User: A tryptophan stands out on a helix in this site on a bacterial aminopeptidase P family protein. How does my 94-residue minibinder meet it?

Target: MTPRSERQRALRDAETKAEALFAEVEARELIQPGKTEKQLNTEMYELALEMFGIRKYWHKRIVRAGENTLSPYRENPPNLLLQEDEILFFDFGPVFEEWEADFGRTYVLGSDPEKLRIRDSIEQAWSNGAEYFRTHPKLSGADLFRYVS

Starting binder: NDKGIPELIILAGLIAAAIKLASEDGDDDDKKKAKKYFVKVFEDASKLIPKKAKGKPVEDAKDKFWKKYRKKGKKVVKNKYLLFDFMRHVRLLL

In silico complex, binder last:
């Protein structure tokens, strides 16, 4: 297996673990109004440790809601309390063996159909791009511009 | 040795989706400003994606990117939820 193939396999394995982690977050209903960003961060750390034995992170673990979602990575914004109508994200950077991964998800609290539609559209664009790469592994810059056009 | 091609493909798709979604709000001038914003995000973020290595100059460049596009985004993207969700996904690529 080439080093490039090992990296691609490791990234897919990490994505599978991320899917399992966030499925468990949802099954346990950990994301609730009234919790703080710090409370969720701790709960996510403990869950990842429980499920996968993850102890190392290559960047600080991030749980950010509302306005905090726009903060530069190295800022430490105030610890917000999750509201009933909220957007938040998780950005955890676990280290598996020697590979650095990103465990991230965006969540919407509340039932606003317009917000859910936007989230679904953005997630679909992500999925479509990932699928396009799998089917077009020798892309050029010109091919990328055609894809967005 | 990853050149960031998967991330660039995904970023291009995110930009296209964000432009489409932003076109649902405001007059023609608002739509042009939002489109220009997302195109600028693509241009600057695409320069950062190949720099997966860690180090102070790379982290400084990312900080400047986030500060710049937080400020600009708040001014020109009317749908704040779209801005938050889009920029959160860009963060996953950087």
């Amino acid at each position: 297996m080439t080093p490039r193939s090992e990296r691609q396999r490791a990234l897919r394995d990490a994505e599978t673990k991320a899917e399992a982690l966030f499925a468990e977050v949802e099954a346990r209903e950990l994301i609730q109004p009234g919790k703080t960003e710090k409370q969720l961060n701790t709960e996510m750390y403990e869950l990842a440790l429980e499920m996968f034995g993850i102890r190392k992170y290559w960047h600080k673990r991030i749980v950010r809601a509302g306005e905090n979602t726009l903060s530069p990575y190295r800022e430490n914004p105030p610890n917000l309390l999750l509201q009933e109508d909220e957007i938040l994200f998780f950005d955890f950077g676990p280290v598996f063996e020697e590979w650095e991964a990103d465990f991230g998800r965006t969540y919407v609290l509340g039932s606003d159909p317009e917000k859910l539609r936007i989230r679904d559209s953005i997630e679909q664009a992500w999925s479509n791009g990932a699928e396009y790469f799998r089917t077009h592994p020798k892309l050029s810059g010109a091919d990328l511009f055609r894809y967005v056009s | 040795n990853d050149k960031g091609i998967p991330e660039l493909i995904i970023l291009a798709g995110l930009i296209a989706a964000a432009i489409k979604l932003a076109s649902e709000d405001g007059d023609d001038d608002d739509k042009k400003k939002a489109k220009k914003y997302f195109v600028k995000v693509f241009e600057d973020a695409s320069k950062l994606i190949p720099k997966k290595a860690k180090g102070k100059p790379v982290e400084d460049a990312k900080d400047k990117f986030w500060k710049k596009y937080r400020k600009k985004g708040k001014k020109v993207v009317k749908n704040k939820y779209l801005l938050f969700d889009f920029m959160r996904h860009v963060r996953l690529l950087l």

Model: That is target Trp126, contacted by binder helices 1 and 4. Helix 3 lies along the target's Leu70, Pro72 and Arg74. Every structure and outcome here is computed, with nothing measured in a lab.

User: Each step modifies the incumbent, the best binder so far. I begin with Leu83 to Met and Arg91 to Tyr. Leu83 touches target Leu70; Arg91 meets target Phe89 and hydrogen-bonds to the Ser71 backbone. Is predicted binding tighter or looser?

Model: Much looser. No reliable binding arrangement emerges, so blaming a lost hydrogen bond is only a guess.

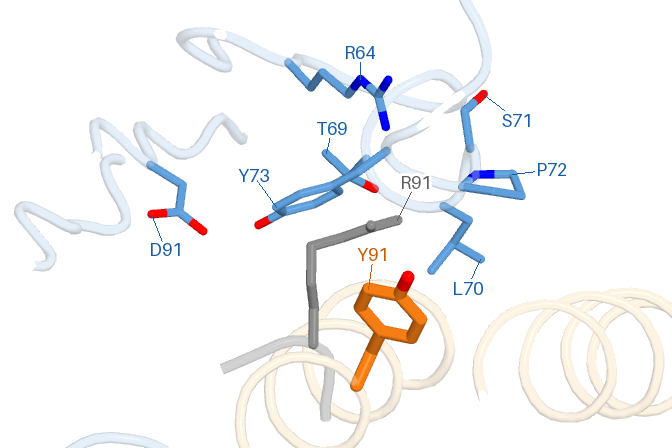
Arg91 to Tyr near target Arg64 and Ser71, with the old side chain gray, the new orange and target residues blue. Here and below, any dashes link polar atoms that lie close in one sampled model; the text follows the consensus of the predictions, so the two can differ.

User: Pro6 touches target Phe133, and Phe84 target Gly66, Leu70 and Ile87. If I introduce Pro6 to Glu and Phe84 to Tyr, does predicted binding go down?

Model: No, it goes up, and both substitutions carry forward. Glu6 still meets target Phe133, while Tyr84 adds target Glu67. Its hydroxyl may suit that polar edge, though either change could be responsible.

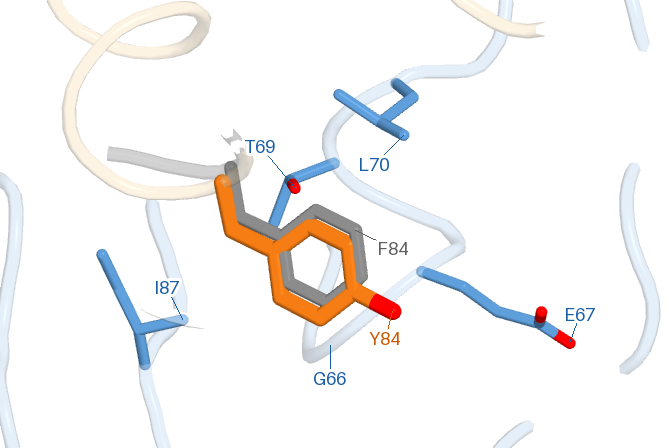
Phe84 to Tyr beside target Gly66, Glu67 and Leu70.

User: Classify Lys67 to Trp with Arg88 to Lys. Lys67 rests on target Pro72; Arg88 touches target Phe89 and hydrogen-bonds to Thr106.

Model: Strongly affinity-reducing, by prediction. The binder cannot be placed with confidence. Tryptophan may crowd the target loop, or lysine may miss arginine's hydrogen bond.

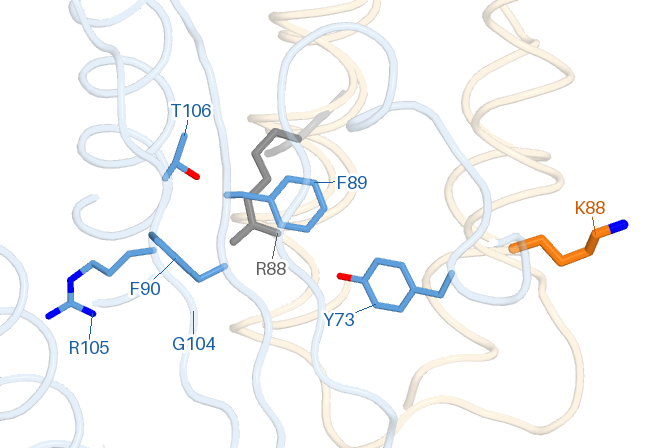
Arg88 to Lys, overlaid on the earlier pose, near target Phe89 and Thr106.

User: What would you anticipate from Lys3 to Glu, Asp85 to Leu and Arg88 to His? Lys3 has no steady contact, Asp85 touches target Ile87 and Ile122, and Arg88 target Phe89 and Thr106.

Model: A predicted improvement, making this the incumbent. Glu3 stays free, Leu85 adds target Ile118 and Arg119, and His88 adds target Ile87 while keeping the Thr106 hydrogen bond. Leucine plausibly suits the isoleucine patch better than a charge does, but its effect is not isolated.

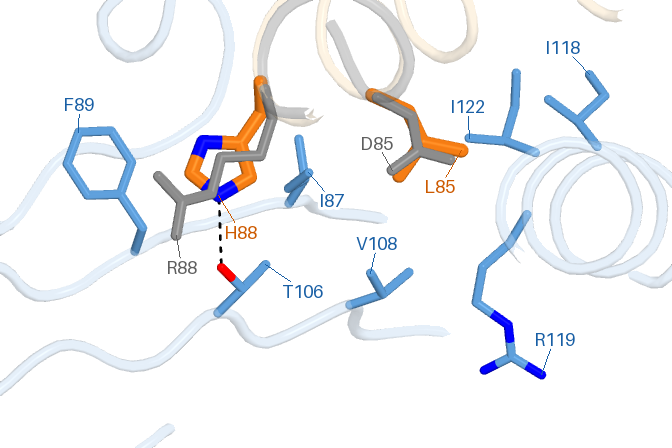
Asp85 to Leu and Arg88 to His among target Ile87, Thr106, Ile118 and Ile122.

User: Would I regret ordering Ile9 to Phe, Gly13 to Val and Leu83 to Arg? Ile9 nestles among target Gly129, Tyr132, Phe133, Leu144 and Tyr147. Gly13 grazes target Ala125, and Leu83 meets target Leu70.

Model: Probably; predicted binding gets worse. Val13 gains packing, but Phe9 trades target Gly129, Tyr132 and Tyr147 for Leu139, and Arg83 hardly reaches target Leu70. The added bulk may unseat helix 1.

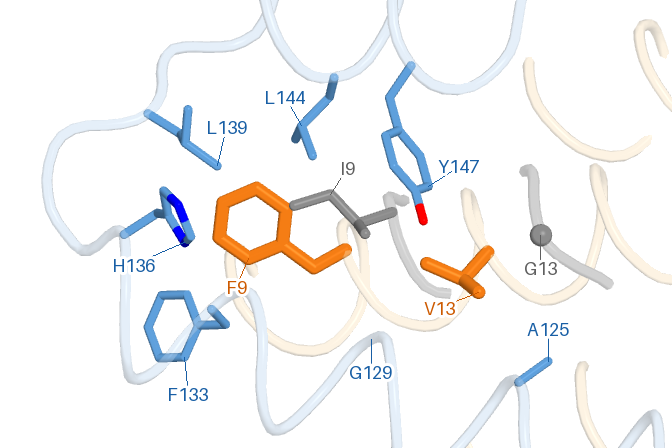
Ile9 to Phe and Gly13 to Val near target Ala125, Phe133 and Tyr147.

User: Tighter or looser with Glu6 to Phe, Tyr84 to Asn and Leu92 to Phe? On the target, these now touch Phe133, the Glu67 and Leu70 patch, and Trp126, respectively.

Model: Far looser, as modelled. Both phenylalanines add contacts, and Asn84 hydrogen-bonds to target Thr69 but leaves Gly66 and Glu67. Losing tyrosine's fit may outweigh those gains.

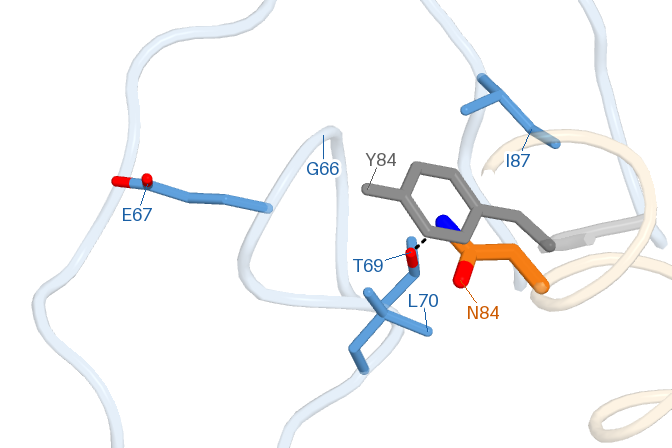
Tyr84 to Asn beside target Glu67, Thr69 and Leu70.

User: Does binding drop with Tyr81 to Asn and Leu92 to Met? Tyr81 touches target Ile118 and hydrogen-bonds to the Lys115 backbone; Leu92 lies on target Trp126.

Model: Yes, it is predicted to drop. Met92 keeps its partner. Asn81 hydrogen-bonds to target Glu114 instead and loses Ile118, perhaps a poor exchange for the ring's packing.

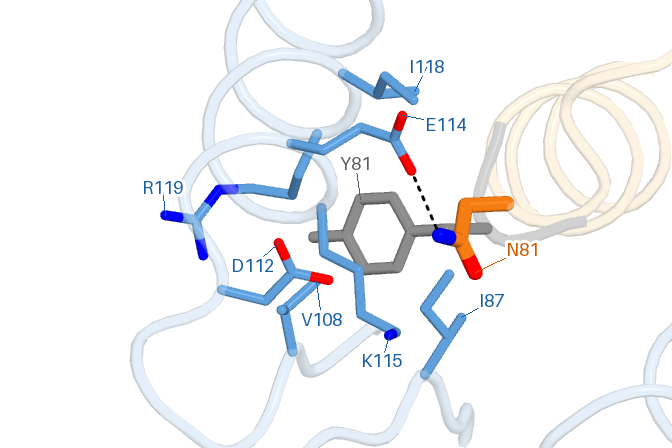
Tyr81 to Asn near target Glu114, Lys115 and Ile118.

User: How would you classify Leu14 to Phe with Tyr84 to Phe? Leu14 touches target Trp126, and Tyr84 target Gly66, Glu67 and Leu70.

Model: Sharply affinity-reducing in the prediction. Phe14 adds target Ile122 and Ala125, while Phe84 retains only target Leu70. That fits a useful tyrosine hydroxyl, though crowding at binder position 14 could also explain it.

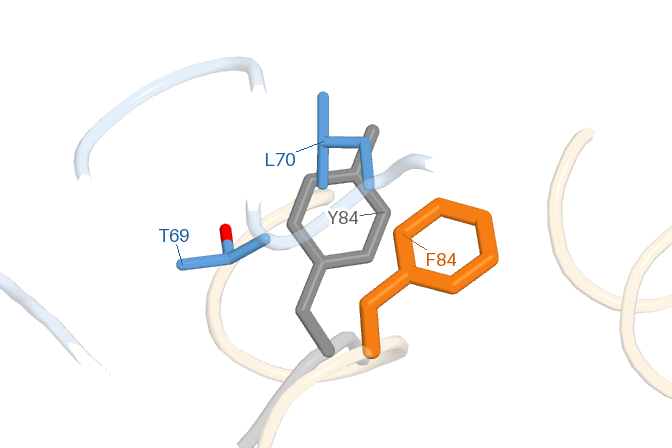
Tyr84 to Phe near target Thr69 and Leu70, with the old binder overlaid on the new pose.

User: What do you expect from His88 to Ile, Arg91 to His and Leu92 to Glu? His88 hydrogen-bonds to target Thr106, Arg91 to the target backbone at Thr69 and Ser71, and Leu92 touches target Trp126.

Model: A decline in predicted binding. Ile88 contacts target Thr69 and Phe89, His91 just brushes target Asp91, and Glu92 puts a charge against the tryptophan. The lost hydrogen bonds probably contribute.

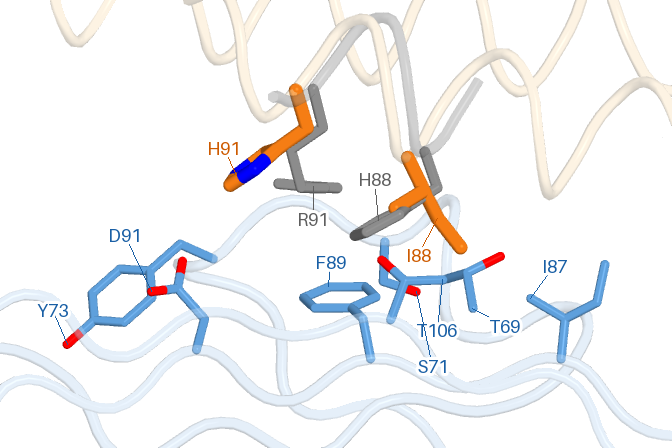
His88 to Ile and Arg91 to His near target Ser71, Phe89 and Thr106.

User: Would I regret Glu6 to Leu, Trp66 to Val and Leu85 to Asp? Glu6 meets target Phe133, Trp66 spans target Leu70 and Pro72, and Leu85 sits in the isoleucine patch.

Model: Probably; computed binding is far worse. Leu6 adds target Ala130, but Val66 loses target Leu70, and Asp85 target Ile118 and Arg119. This again suggests the patch prefers a nonpolar partner.

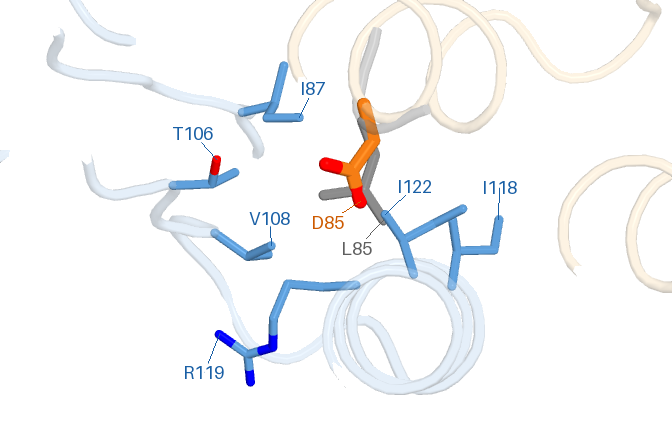
Leu85 to Asp among target Ile87, Ile118 and Ile122.

User: Is the binder tighter or looser with Ile9 to Asn, Leu21 to Tyr and Leu82 to Met? Ile9 sits among the target's aromatic rings, and both leucines touch target Ile118 and Ile122.

Model: Much looser by prediction, and in a different pose. Asn9 keeps only target Phe133, Tyr21 hydrogen-bonds to target Glu114, and neither Tyr21 nor Met82 reaches target Ile122. Lost hydrophobic anchoring is a likely cause.

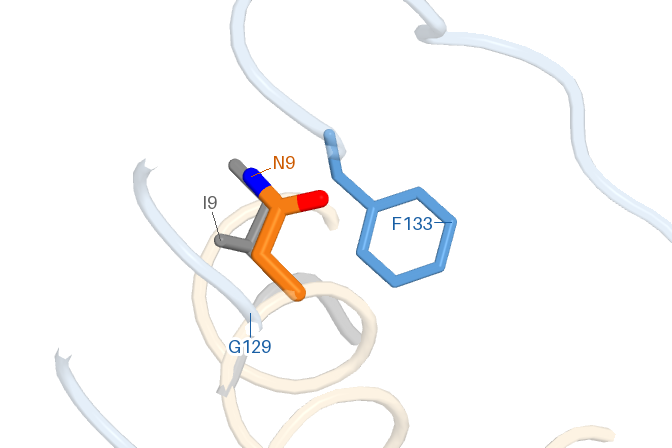
Ile9 to Asn near target Gly129 and Phe133, with the old binder overlaid on the new pose.

User: Leu14 touches target Trp126, and Lys67 target Pro72. With Leu14 to Trp and Lys67 to Asp, does binding go down?

Model: Yes, the predicted drop is large. The binder shifts, Trp14 adds target Ile122 and Ala125, and Asp67 has no lasting contact. Both rings tried at position 14 may be too bulky, though neither comes alone.

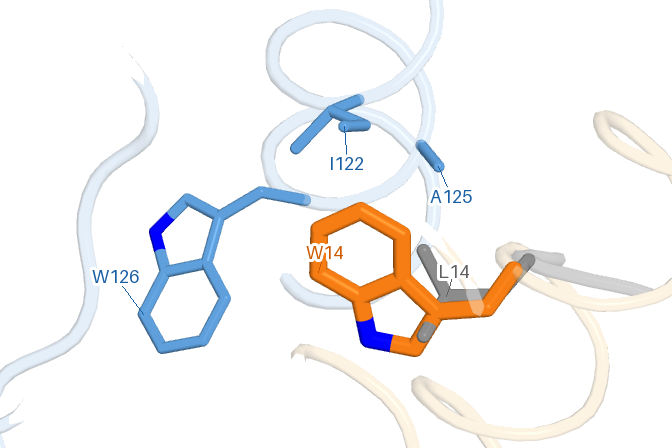
Leu14 to Trp near target Ile122, Ala125 and Trp126, with the old binder overlaid on the new pose.

User: Classify Glu24 to Met with Leu93 to Asn. Glu24 forms a salt bridge with target Arg117, near the like-charged Glu114; Leu93 touches target Trp126.

Model: Strongly affinity-reducing, as computed. Met24 touches target Arg117 without pairing charges, and Asn93 offers the tryptophan a polar amide. Either could cost more than easing the repulsion gains.

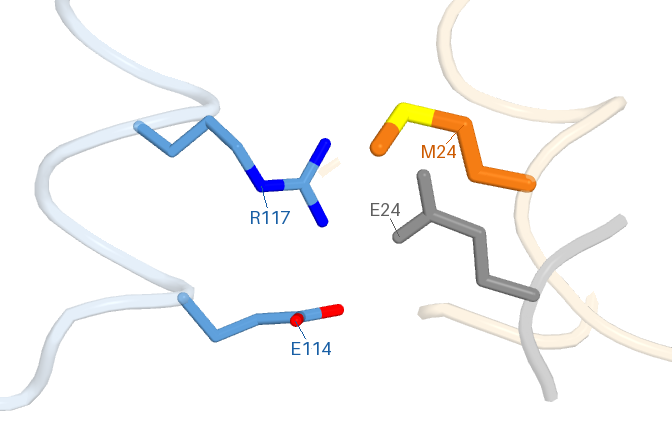
Glu24 to Met beside target Glu114 and Arg117.

User: What would you anticipate for Asp63 to Glu with Leu82 to Met? Asp63 touches target Pro72 and pairs with Arg74; Leu82 meets target Ile118 and Ile122.

Model: Essentially no predicted change, so the incumbent stays. Glu63 keeps both interactions, and Met82 loses target Ile122. Preserving charge and nonpolar character seems sufficient here.

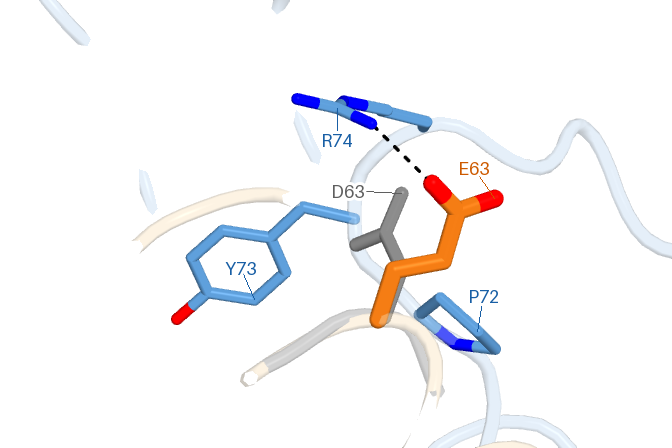
Asp63 to Glu beside target Pro72 and Arg74.

User: Would I regret Leu8 to Trp, Arg70 to Leu and Leu83 to Asn? Leu8 touches target Leu144. Binder Arg70 bonds with target Ser71 and Glu75 and, like Leu83, touches target Leu70.

Model: Probably; predicted binding gets much worse. There is no dependable pose to explain why, although leucine cannot form arginine's salt bridge.

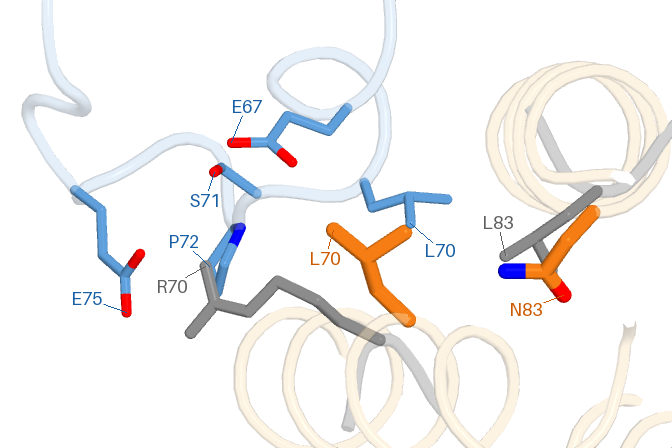
Arg70 to Leu and Leu83 to Asn, overlaid on the earlier pose, near target Leu70 and Glu75.

User: Tighter or looser with Glu6 to Pro and Lys67 to Leu? They currently touch target Phe133 and Pro72, respectively.

Model: Looser, in the prediction. Both new residues keep those partners, so the contacts do not explain it.

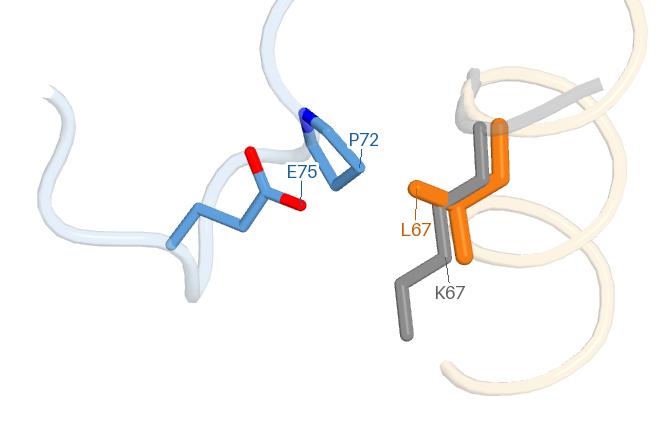
Lys67 to Leu near target Pro72 and Glu75.

User: Which design is best overall?

Model: The incumbent from the fourth step, predicted to bind far better than the start. It carries Lys3 to Glu, Pro6 to Glu, Phe84 to Tyr, Asp85 to Leu and Arg88 to His.

Final binder: NDEGIEELIILAGLIAAAIKLASEDGDDDDKKKAKKYFVKVFEDASKLIPKKAKGKPVEDAKDKFWKKYRKKGKKVVKNKYLLYLFMHHVRLLL

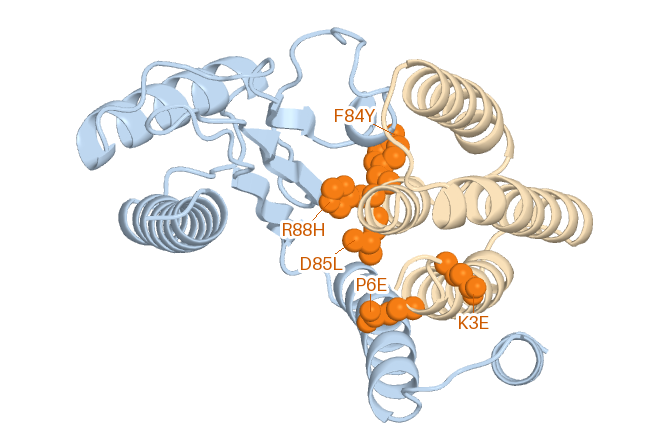
The final complex, with the target pale blue, the binder pale orange and the substituted side chains as orange spheres.

User: What does this target want from a binder?

Model: The substitutions come in groups, so each preference is an inference. The predictions favor aliphatic side chains on the hydrophobic surfaces: binder Ile9 by target Phe133 and Tyr147, binder Leu14, Leu92 and Leu93 around target Trp126, and binder Leu21 and Leu85 on target Ile118 and Ile122. Binder Trp66, Leu83 and Tyr84 cover target Leu70.

They also favor hydrogen bonds from binder Tyr81, His88 and Arg91, and salt bridges from binder Glu24, Arg70 and an acid at 63 to target Arg117, Glu75 and Arg74, respectively. They disfavor large rings at binder positions 9 and 14, a negative charge at 85, polar replacements for the hydrophobic anchors, and giving up the tyrosine at 81 or 84.